The target was an esterase from Weeksellaceae.

Target sequence: MNNRLKCLLLNLFLLLSLSGKAQEKISIGEKKNLSSAILNENREIWIHLPKTYNDSSIHPAKYPVIYLLDGEINFESYAGMSDFLAKPPYADMPECIVVGIKNTERTRDLTPTKSHKKSPVNPDVVLFGDSGGSENFVRFIQEELKPFINKNYRTLDYSILVGHSFGGLFAVNVLLTHPEYFNAYVANDPSLWWDNKILITKTKEYLDKNKKFPDHKFLYVSQADNEEQNKNWNSDMTQAIEEFRGIVEKNGSLNYKHHFFENEVHGTVSYPGNYDALKYIFKGFRTDIKKLSKNPQLLEEEYKKFSQKAGAEFIPSESYLNVILKFMKTNGFKESETYFDGLKNKLYPQKN

Starting minibinder, 89 residues: GPSPEEAELIKEARRVIAAALRLISKDTAESLIDAYNDLVRLVRKFRKVDVKDPEAKRLELEAMSYADLANLIYAELTGLSFDFKKDVK

Co-folded model of the target and the binder:
């Protein structure tokens, strides 16, 4: 064996030895490109998988999906807050897949109508002339993006649409026009002033025809304290949001929460708004583990109650049942341990 | 007819406005900043020349309108805004 070959083999051995001890990166997701026939463009999507997705010690689970508009802005914070809220033993929500949708032509995609608003200095210029493309963007999400996600990932039939500003406008528009496309809608500081408050008009028309909002649909609206921005372009944002709130609350049929954030502005409200929205949407999902030691049947009863409210079936995850079993065993709750061992074997049977 | 200075500005304005509209269409914070800044710079040139030609005046007003649009979209995306009157001085 010549000296060059010995050096090559030694260098290969050193590289192999070092690669196993290299600094590991904390990764929160992956980027994918999806060719859209409907939009005639490439769309970049960012995908975050929950921590148990690749856990070989449990059966492969299926997860709700959160579709995040303006994904490149809020993906990191959203992935973090969803993982935090899902974490045992608190588990305020199920673990979720987060799908961030990167913008290409945001104004086109997120607005429901073509604006006719003219420049105050030049009446021949229509501001937002490239607007009103949201129906094609809804079709992209429903007919191309969702099928891709559902084919390539383990999903439950439960999804949330999350948006801010024009993205909040889009979320409200989808609730009014395609309510079956998502189970829950999050609209942070939504641009309801758009096109002479067209979505407020459509909300009134919807309720005149149907009398009620659709069952099992949830809407969360955050509102920023926009005093500094109240006189910015179309400074009626606050008025439009309050008018919409008034209509929805007076009708009373929607699972609806509104939260005004005193110390937030338009650009910052999504962080606390998104966190609060998740807590609202999944209110009632967490079962008090201490109560289960005396009344183990409560777990299934509370999951059934939550599932009825959500309009989708939720069952206790295997990872959560493992946490419950460890708690019961460690604290000597033998009857409850036997109950939950039986429940785990029922829901997640061993192959043999 | 436009002066030689005005004729050169008219040609430049058509290129700058077309490029700015493509940047506005991209609809990112960076592209909106770039479009806004390019249009403000163009408006400053029109004001320094003190244009009189009708087509030059039309293009000055068009650049101002698209700077306003870029600013409005930037505010919708970020919650931040530019001060056009200060920036054109």

The site on the esterase included a loop bearing Ser119, Pro120, Val121, Asn122, Val125, Leu127 and Phe128, and a group formed by Ser165, Phe166, Ser191 and His266. Target Glu105, Arg106, Gln229 and Trp233 also belonged to this surface, which the binder faced mainly with its third helix. All structures and binding outcomes described here came from computation, and none was measured. Each mutant of the binder was built on the best design so far, the baseline, and compared with it.

The first mutant combined p.Lys26His and p.Leu72Lys. Lys26, in helix 1, had no stable partner on the target, while Leu72, in helix 3, rested against target Phe128. Predicted engagement of the target waned, and the starting design stayed the baseline. The mutant could not be placed reliably on the esterase. A charged lysine would plausibly suit the aromatic ring less well than leucine did, although the two mutations were not separated.

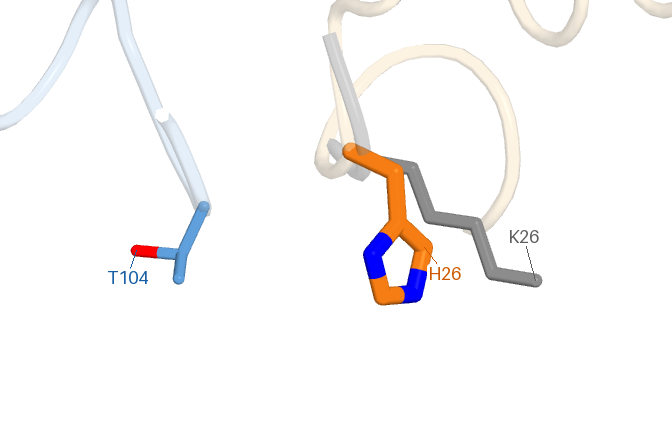
Binder p.Lys26His near target Thr104, with the mutant laid onto the earlier pose, the old side chain in gray, the new one in orange and the target in blue. Throughout, dashed lines are the polar contacts of just the one model drawn; some don't hold up in repeat predictions, and the text doesn't count them.

Next came p.Asp68Ile and p.Ala75Gln, both in helix 3. Asp68 only grazed target Pro120 and Leu127, as Ala75 did target His266. The pair was expected to raise affinity greatly and became the baseline. Ile68 packed against target Pro120 and Leu127, Gln75 reached target Trp233, and binder Leu72 gained a contact with target Leu127. Replacing a carboxylate with a branched hydrocarbon probably suited the nonpolar patch, while glutamine could span a gap that alanine could not. Either mutation, or both, could have supplied the gain.

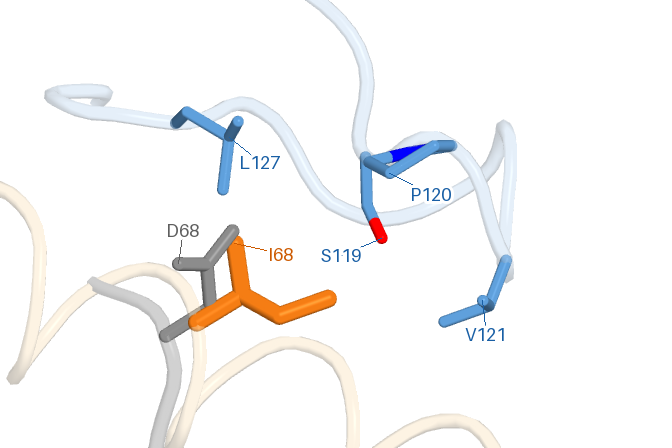
Binder p.Asp68Ile beside target Ser119, Pro120, Val121 and Leu127.

The third mutant carried p.Ser65Met and p.Gly79Gln. Ser65, in helix 3, hydrogen-bonded to target Ser119 and touched target Val125. Gly79, in the loop after that helix, lightly brushed target Gln229 and His266. Modelled binding deteriorated sharply, and neither mutation was kept. No dependable pose emerged. Methionine lacked the hydroxyl that had made the hydrogen bond, and either larger side chain may have been hard to accommodate.

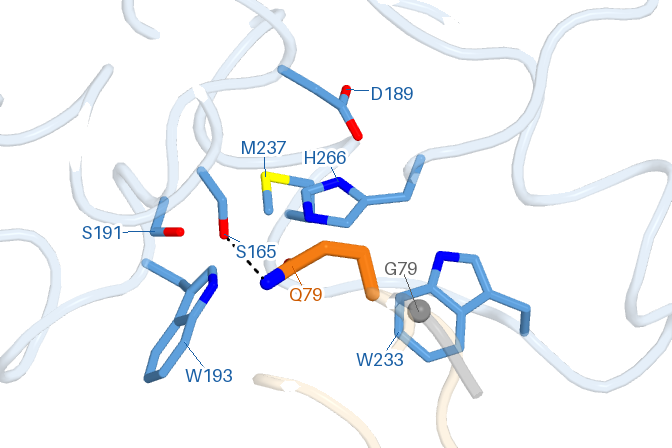
Binder p.Gly79Gln with target residues including Ser165, Trp193, Trp233 and His266.

Mutations p.Asp27Met and p.Leu77Tyr changed a loop residue and a helix 3 residue that both lay against target Arg106. Introducing them decreased predicted affinity, so the baseline stood. Met27 still touched the arginine, but Tyr77 leaned on the target's Ile73 instead. Binder Ser25 lost its hydrogen bond to target Glu105, and binder Leu72 parted from target Leu127. Removing a negative charge and a leucine from around the arginine may have cost more than the new packing returned.

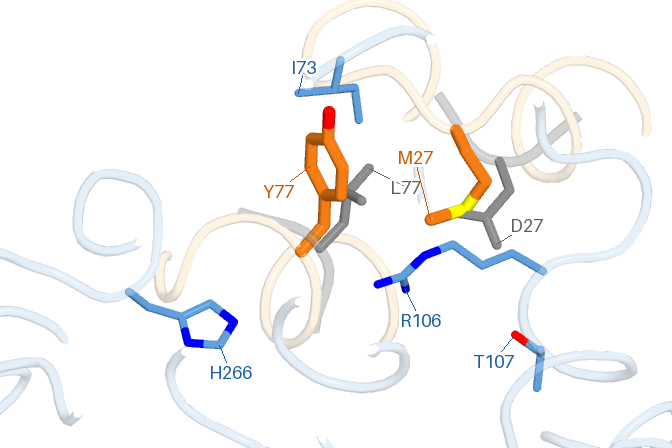
Binder p.Leu77Tyr and p.Asp27Met with target Ile73, Arg106, Thr107 and His266.

A triple mutant joined p.Asp27Glu, p.Leu69Ile and p.Thr78His. Asp27 contacted target Arg106, Leu69 covered target Leu127 and Phe128, and Thr78 shared a backbone-to-backbone hydrogen bond with target Gly267. The computed outcome was strongly negative for binding, and the set was dropped. Glu27 now bonded to target Thr107 and touched Phe128, Ile69 met target Ser119, Val125 and Leu127, and the His78 backbone bonded to target Gln229. Binder Ser25 and Ile68 lost target Glu105 and Pro120, respectively. So many exchanged partners suggested a poorer overall fit, with no single mutation identifiable as the cause.

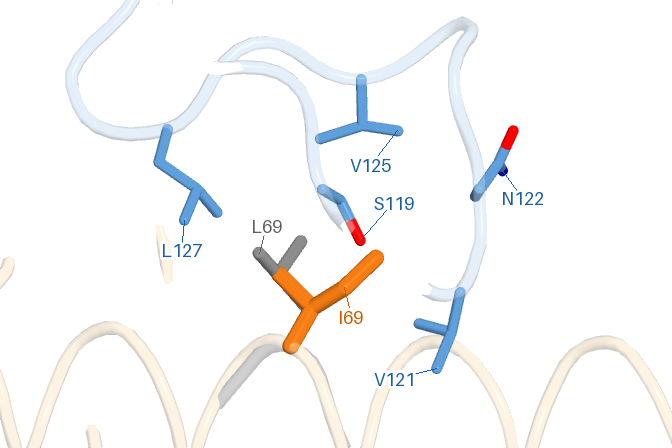
Binder p.Leu69Ile near target Ser119, Val125 and Leu127, with the earlier binder laid onto the new pose.

The sixth mutant paired p.Ser25Asn with p.Gly79Tyr. Ser25, in helix 1, hydrogen-bonded to target Glu105, and Gly79 made only marginal contact with target Gln229 and His266. With these mutations the binder was predicted to grip much worse, and they were discarded. Tyr79 packed against target Asn226, Gln229, Asn230, Trp233 and His266 and added hydrogen bonds, whereas Asn25 failed to keep the bond to target Glu105 and binder Leu72 lost target Leu127. The tyrosine's extensive contacts did not secure a gain, perhaps because the loop depended on glycine's backbone freedom.

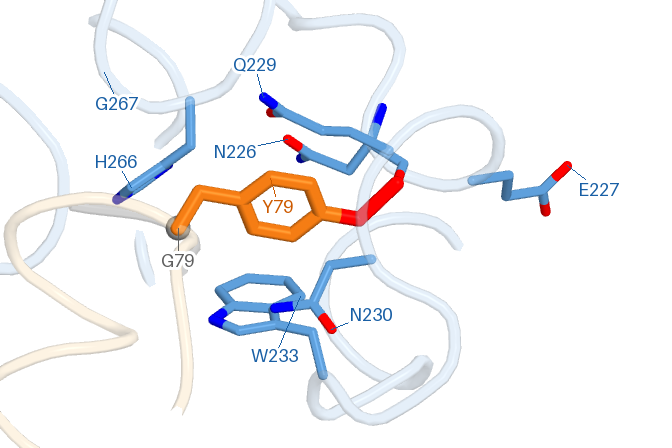
Binder p.Gly79Tyr among target Asn226, Gln229, Asn230, Trp233 and His266.

Mutations p.Glu62Asn and p.Ile73Leu both fell in helix 3, where Glu62 skimmed target Asn122 and Val125 and binder Ile73 sat against target Phe128. Predicted engagement intensified, and this mutant became the baseline. Asn62 formed a hydrogen bond to target Asn122, and Leu73 kept the contact with Phe128. Binder Glu76 gained packing against target Ser165, while binder Leu72 lost target Leu127. The shorter, neutral amide may have matched its partner better, and leucine generally favors helices more than isoleucine does, but their contributions were not separated.

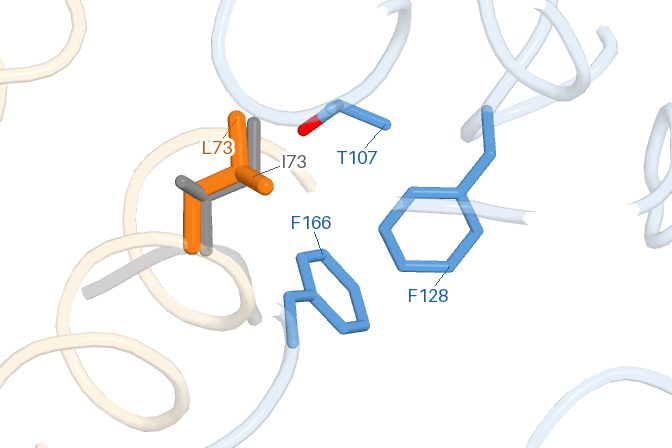
Binder p.Ile73Leu with target Thr107, Phe128 and Phe166.

The next mutant held p.Ser65Arg and p.Leu80Phe. Ser65 still bonded to target Ser119 and touched Val125, while Leu80, in the binder loop, scarcely reached target Gln229. The pair was expected to lower affinity greatly and was not adopted. No convincing bound arrangement was found. One likely difficulty was fitting a long, charged arginine where a small hydroxyl had met the target loop.

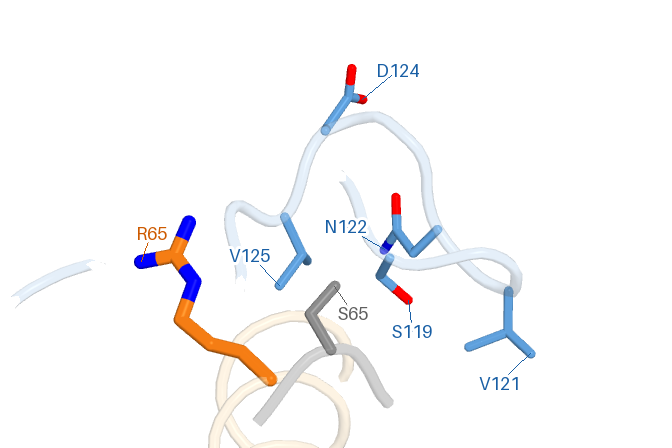
Binder p.Ser65Arg with target Ser119, Val121, Asn122, Asp124 and Val125.

The ninth mutant brought together p.Leu61Gln, p.Gly79Thr and p.Leu80Asn. Leu61, in helix 3, rested on target Asn122. In this baseline the Gly79 backbone hydrogen-bonded to target Gln229, which Leu80 just brushed. Computed binding deteriorated severely, leaving the baseline in place. The pose was too uncertain to yield contacts. Threonine may have restricted the loop, and replacing two leucines with polar residues may have weakened packing.

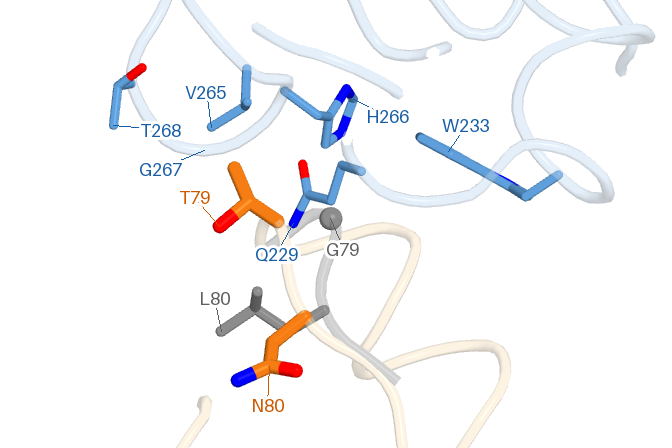
Binder p.Gly79Thr and p.Leu80Asn, laid onto the earlier pose, near target Gln229, Trp233, Val265 and His266.

Another mutant combined p.Ser25His, p.Leu72Tyr and p.Glu76Ser. Ser25 by now only grazed target Thr104 and Glu105, and Leu72 lay on target Phe128. The Glu76 side chain, in helix 3, formed a salt bridge with target Arg106 and hydrogen bonds to target Ser165, Ser191 and the Phe166 backbone, while its own backbone bonded to target Ser165 and His266. The modelled outcome was heavily negative for binding, and nothing was carried forward. Ser76 kept bonds to target Ser165 and His266 but lost the others and the salt bridge. His25 bonded to target Asp130, Tyr72 met target Leu127 and Trp233, and binder Asp27 and Gln75 gained polar links to target Arg106 and Asn230. These additions apparently could not replace the glutamate's network.

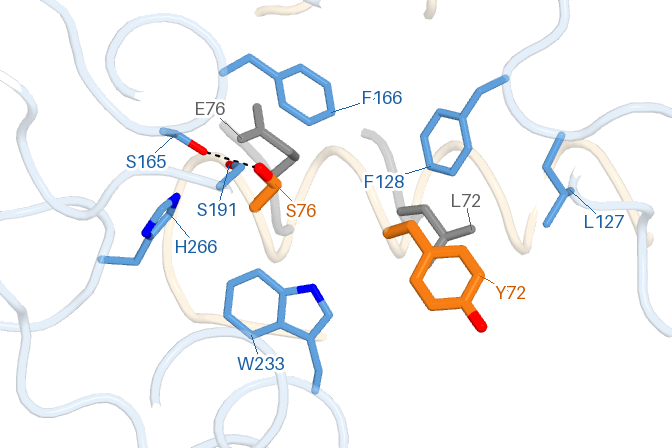
Binder p.Glu76Ser and p.Leu72Tyr with target Leu127, Phe128, Ser165, Ser191 and Trp233.

Mutations p.Ser65Glu and p.Gln75Ile replaced the serine facing target Ser119 and Val125 and the glutamine lying on target Trp233. Introducing them decreased predicted affinity substantially, and the baseline was retained. Glu65 still touched target Val125 and Ile75 still touched target Trp233, but the hydrogen bond to Ser119 was gone. That loss, with a charge placed beside a nonpolar valine, offered a likely explanation, though the isoleucine may also have contributed.

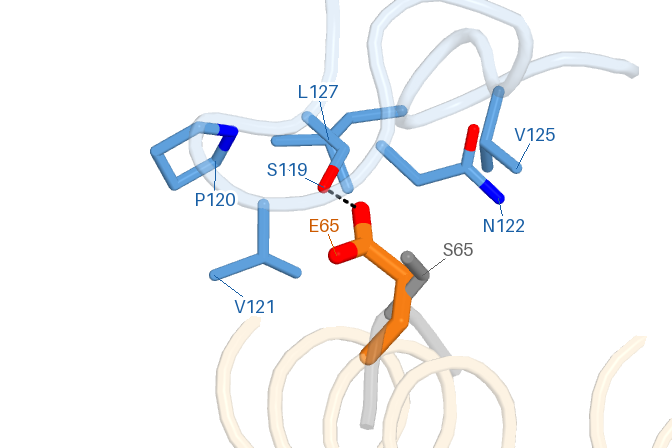
Binder p.Ser65Glu beside target Ser119, Asn122, Val125 and Leu127.

The twelfth mutant carried p.Tyr66Leu and p.Glu76Tyr. Tyr66 leaned on target Val125, and Glu76 held its polar network around target Arg106, Ser165 and Ser191. The binder was predicted to grip far worse, so both mutations were set aside. The pose shifted, with Leu66 meeting target Val121 and Tyr76 lying against target Trp233 and His266 and bonding to Asn234. Binder Asp27 gained a salt bridge to target Arg106, but binder Leu61 and Asn62 both lost target Asn122. The bulky ring probably could not occupy the carboxylate's place, which would account for the displacement.

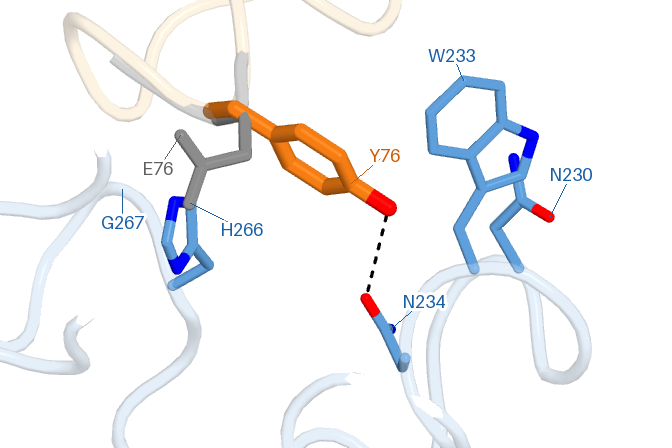
Binder p.Glu76Tyr near target Trp233, Asn234 and His266, with the earlier binder laid onto the new pose.

Then came p.Ser25Arg, p.Val43Thr and p.Leu80Phe. Ser25 had faint contact with target Thr104 and Glu105, Val43 in helix 2 had no consistent target contact, and Leu80 skimmed target Gln229. Modelled engagement intensified, and all three mutations entered the baseline. Arg25 packed against target Glu105 and formed a salt bridge with it. Thr43 remained without a partner, and Phe80 only brushed target Gln229 and Val265. The new charge pair was the most visible explanation, although it was never tested alone.

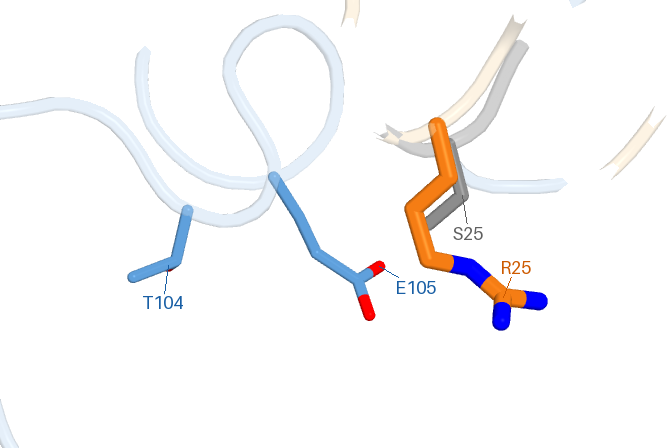
Binder p.Ser25Arg with target Thr104 and Glu105.

Mutations p.Gln75Ile and p.Glu76Arg altered neighbors in helix 3, one resting on target Trp233 and the other linked to target Arg106, Ser165 and Ser191. They were expected to lower affinity drastically and were not kept. The binder had no reliable placement. Reversing the charge at position 76 would have set one arginine against another and removed the side-chain acceptors for the serine hydroxyls, a plausible reason for the loss.

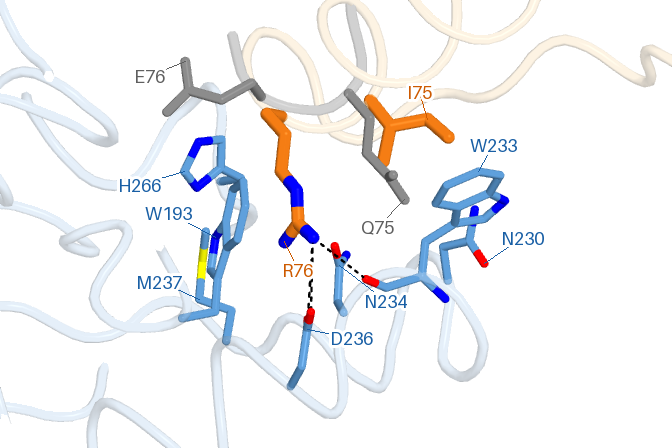
Binder p.Glu76Arg and p.Gln75Ile with target residues including Trp193, Asn230, Trp233 and His266.

The following mutant paired p.Asn62Met with p.Glu76Val. Asn62 hydrogen-bonded to target Asn122, and Glu76 retained its salt bridge and hydrogen bonds. Predicted binding deteriorated, and the baseline was unchanged. Met62 hardly reached target Asn122. Val76 preserved the backbone bonds to target Ser165 and His266 and packed against target Phe166 and Trp193, but made no polar side-chain contacts. This partial fit may explain why the decline was milder than in the other mutants at position 76.

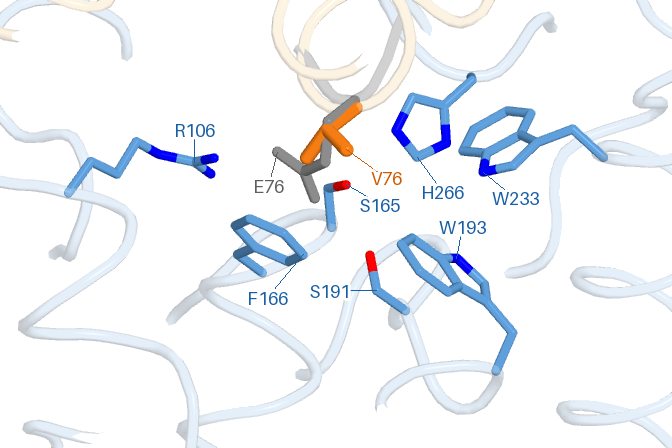
Binder p.Glu76Val among target Arg106, Ser165, Phe166, Ser191, Trp193 and His266.

Mutations p.Ser65Tyr, p.Gly79Gln and p.Phe80Tyr were made together. Ser65 engaged target Ser119 and Val125, Gly79 grazed target Gln229 and His266, and Phe80 grazed target Gln229 and Val265. The computed outcome was strongly negative for binding, and the set was dropped. With no trustworthy pose, contacts could not explain the result, but crowding at positions 65 and 79 was a reasonable possibility.

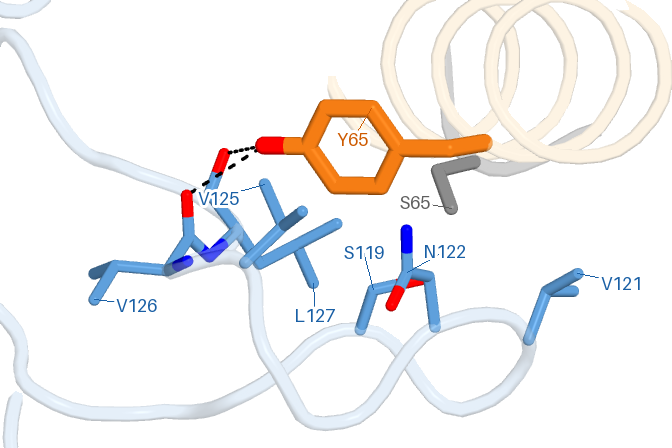
Binder p.Ser65Tyr with target Ser119, Val121, Asn122, Val125 and Leu127.

The best design overall was the thirteenth mutant, which carried p.Ser25Arg, p.Val43Thr, p.Glu62Asn, p.Asp68Ile, p.Ile73Leu, p.Ala75Gln and p.Leu80Phe. It was predicted to bind far better than the starting design, and its interface was modelled with confidence.

Its sequence: GPSPEEAELIKEARRVIAAALRLIRKDTAESLIDAYNDLVRLTRKFRKVDVKDPEAKRLELNAMSYAILANLLYQELTGFSFDFKKDVK

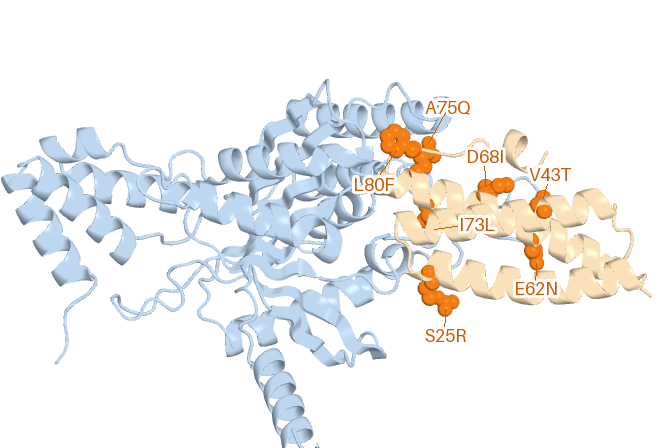
The final complex, with the target in pale blue, the binder in pale orange and the side chains that differ from the start as orange spheres.

The predictions favored a binder whose third helix presented aliphatic side chains at positions 68, 69, 72 and 73 to target Pro120, Val121, Leu127 and Phe128, supported by binder Leu61 and Met64. They also favored two particular polar residues on that helix: a small serine at 65 for target Ser119, and glutamate at 76 for target Arg106, Ser165, Ser191 and the Phe166 backbone. The better designs added asparagine at 62 for target Asn122, glutamine at 75 against target Trp233, and arginine at 25 opposite target Glu105. They kept binder Asp27 and Leu77 beside target Arg106 and the Thr78 backbone bonded to target Gly267.

Because mutations always came in groups, these preferences remained inferences. The predictions argued against enlarging binder Ser65 or Gly79, replacing Glu76, or putting a charge on the nonpolar face of the helix, and against accepting new contacts at the price of established hydrogen bonds.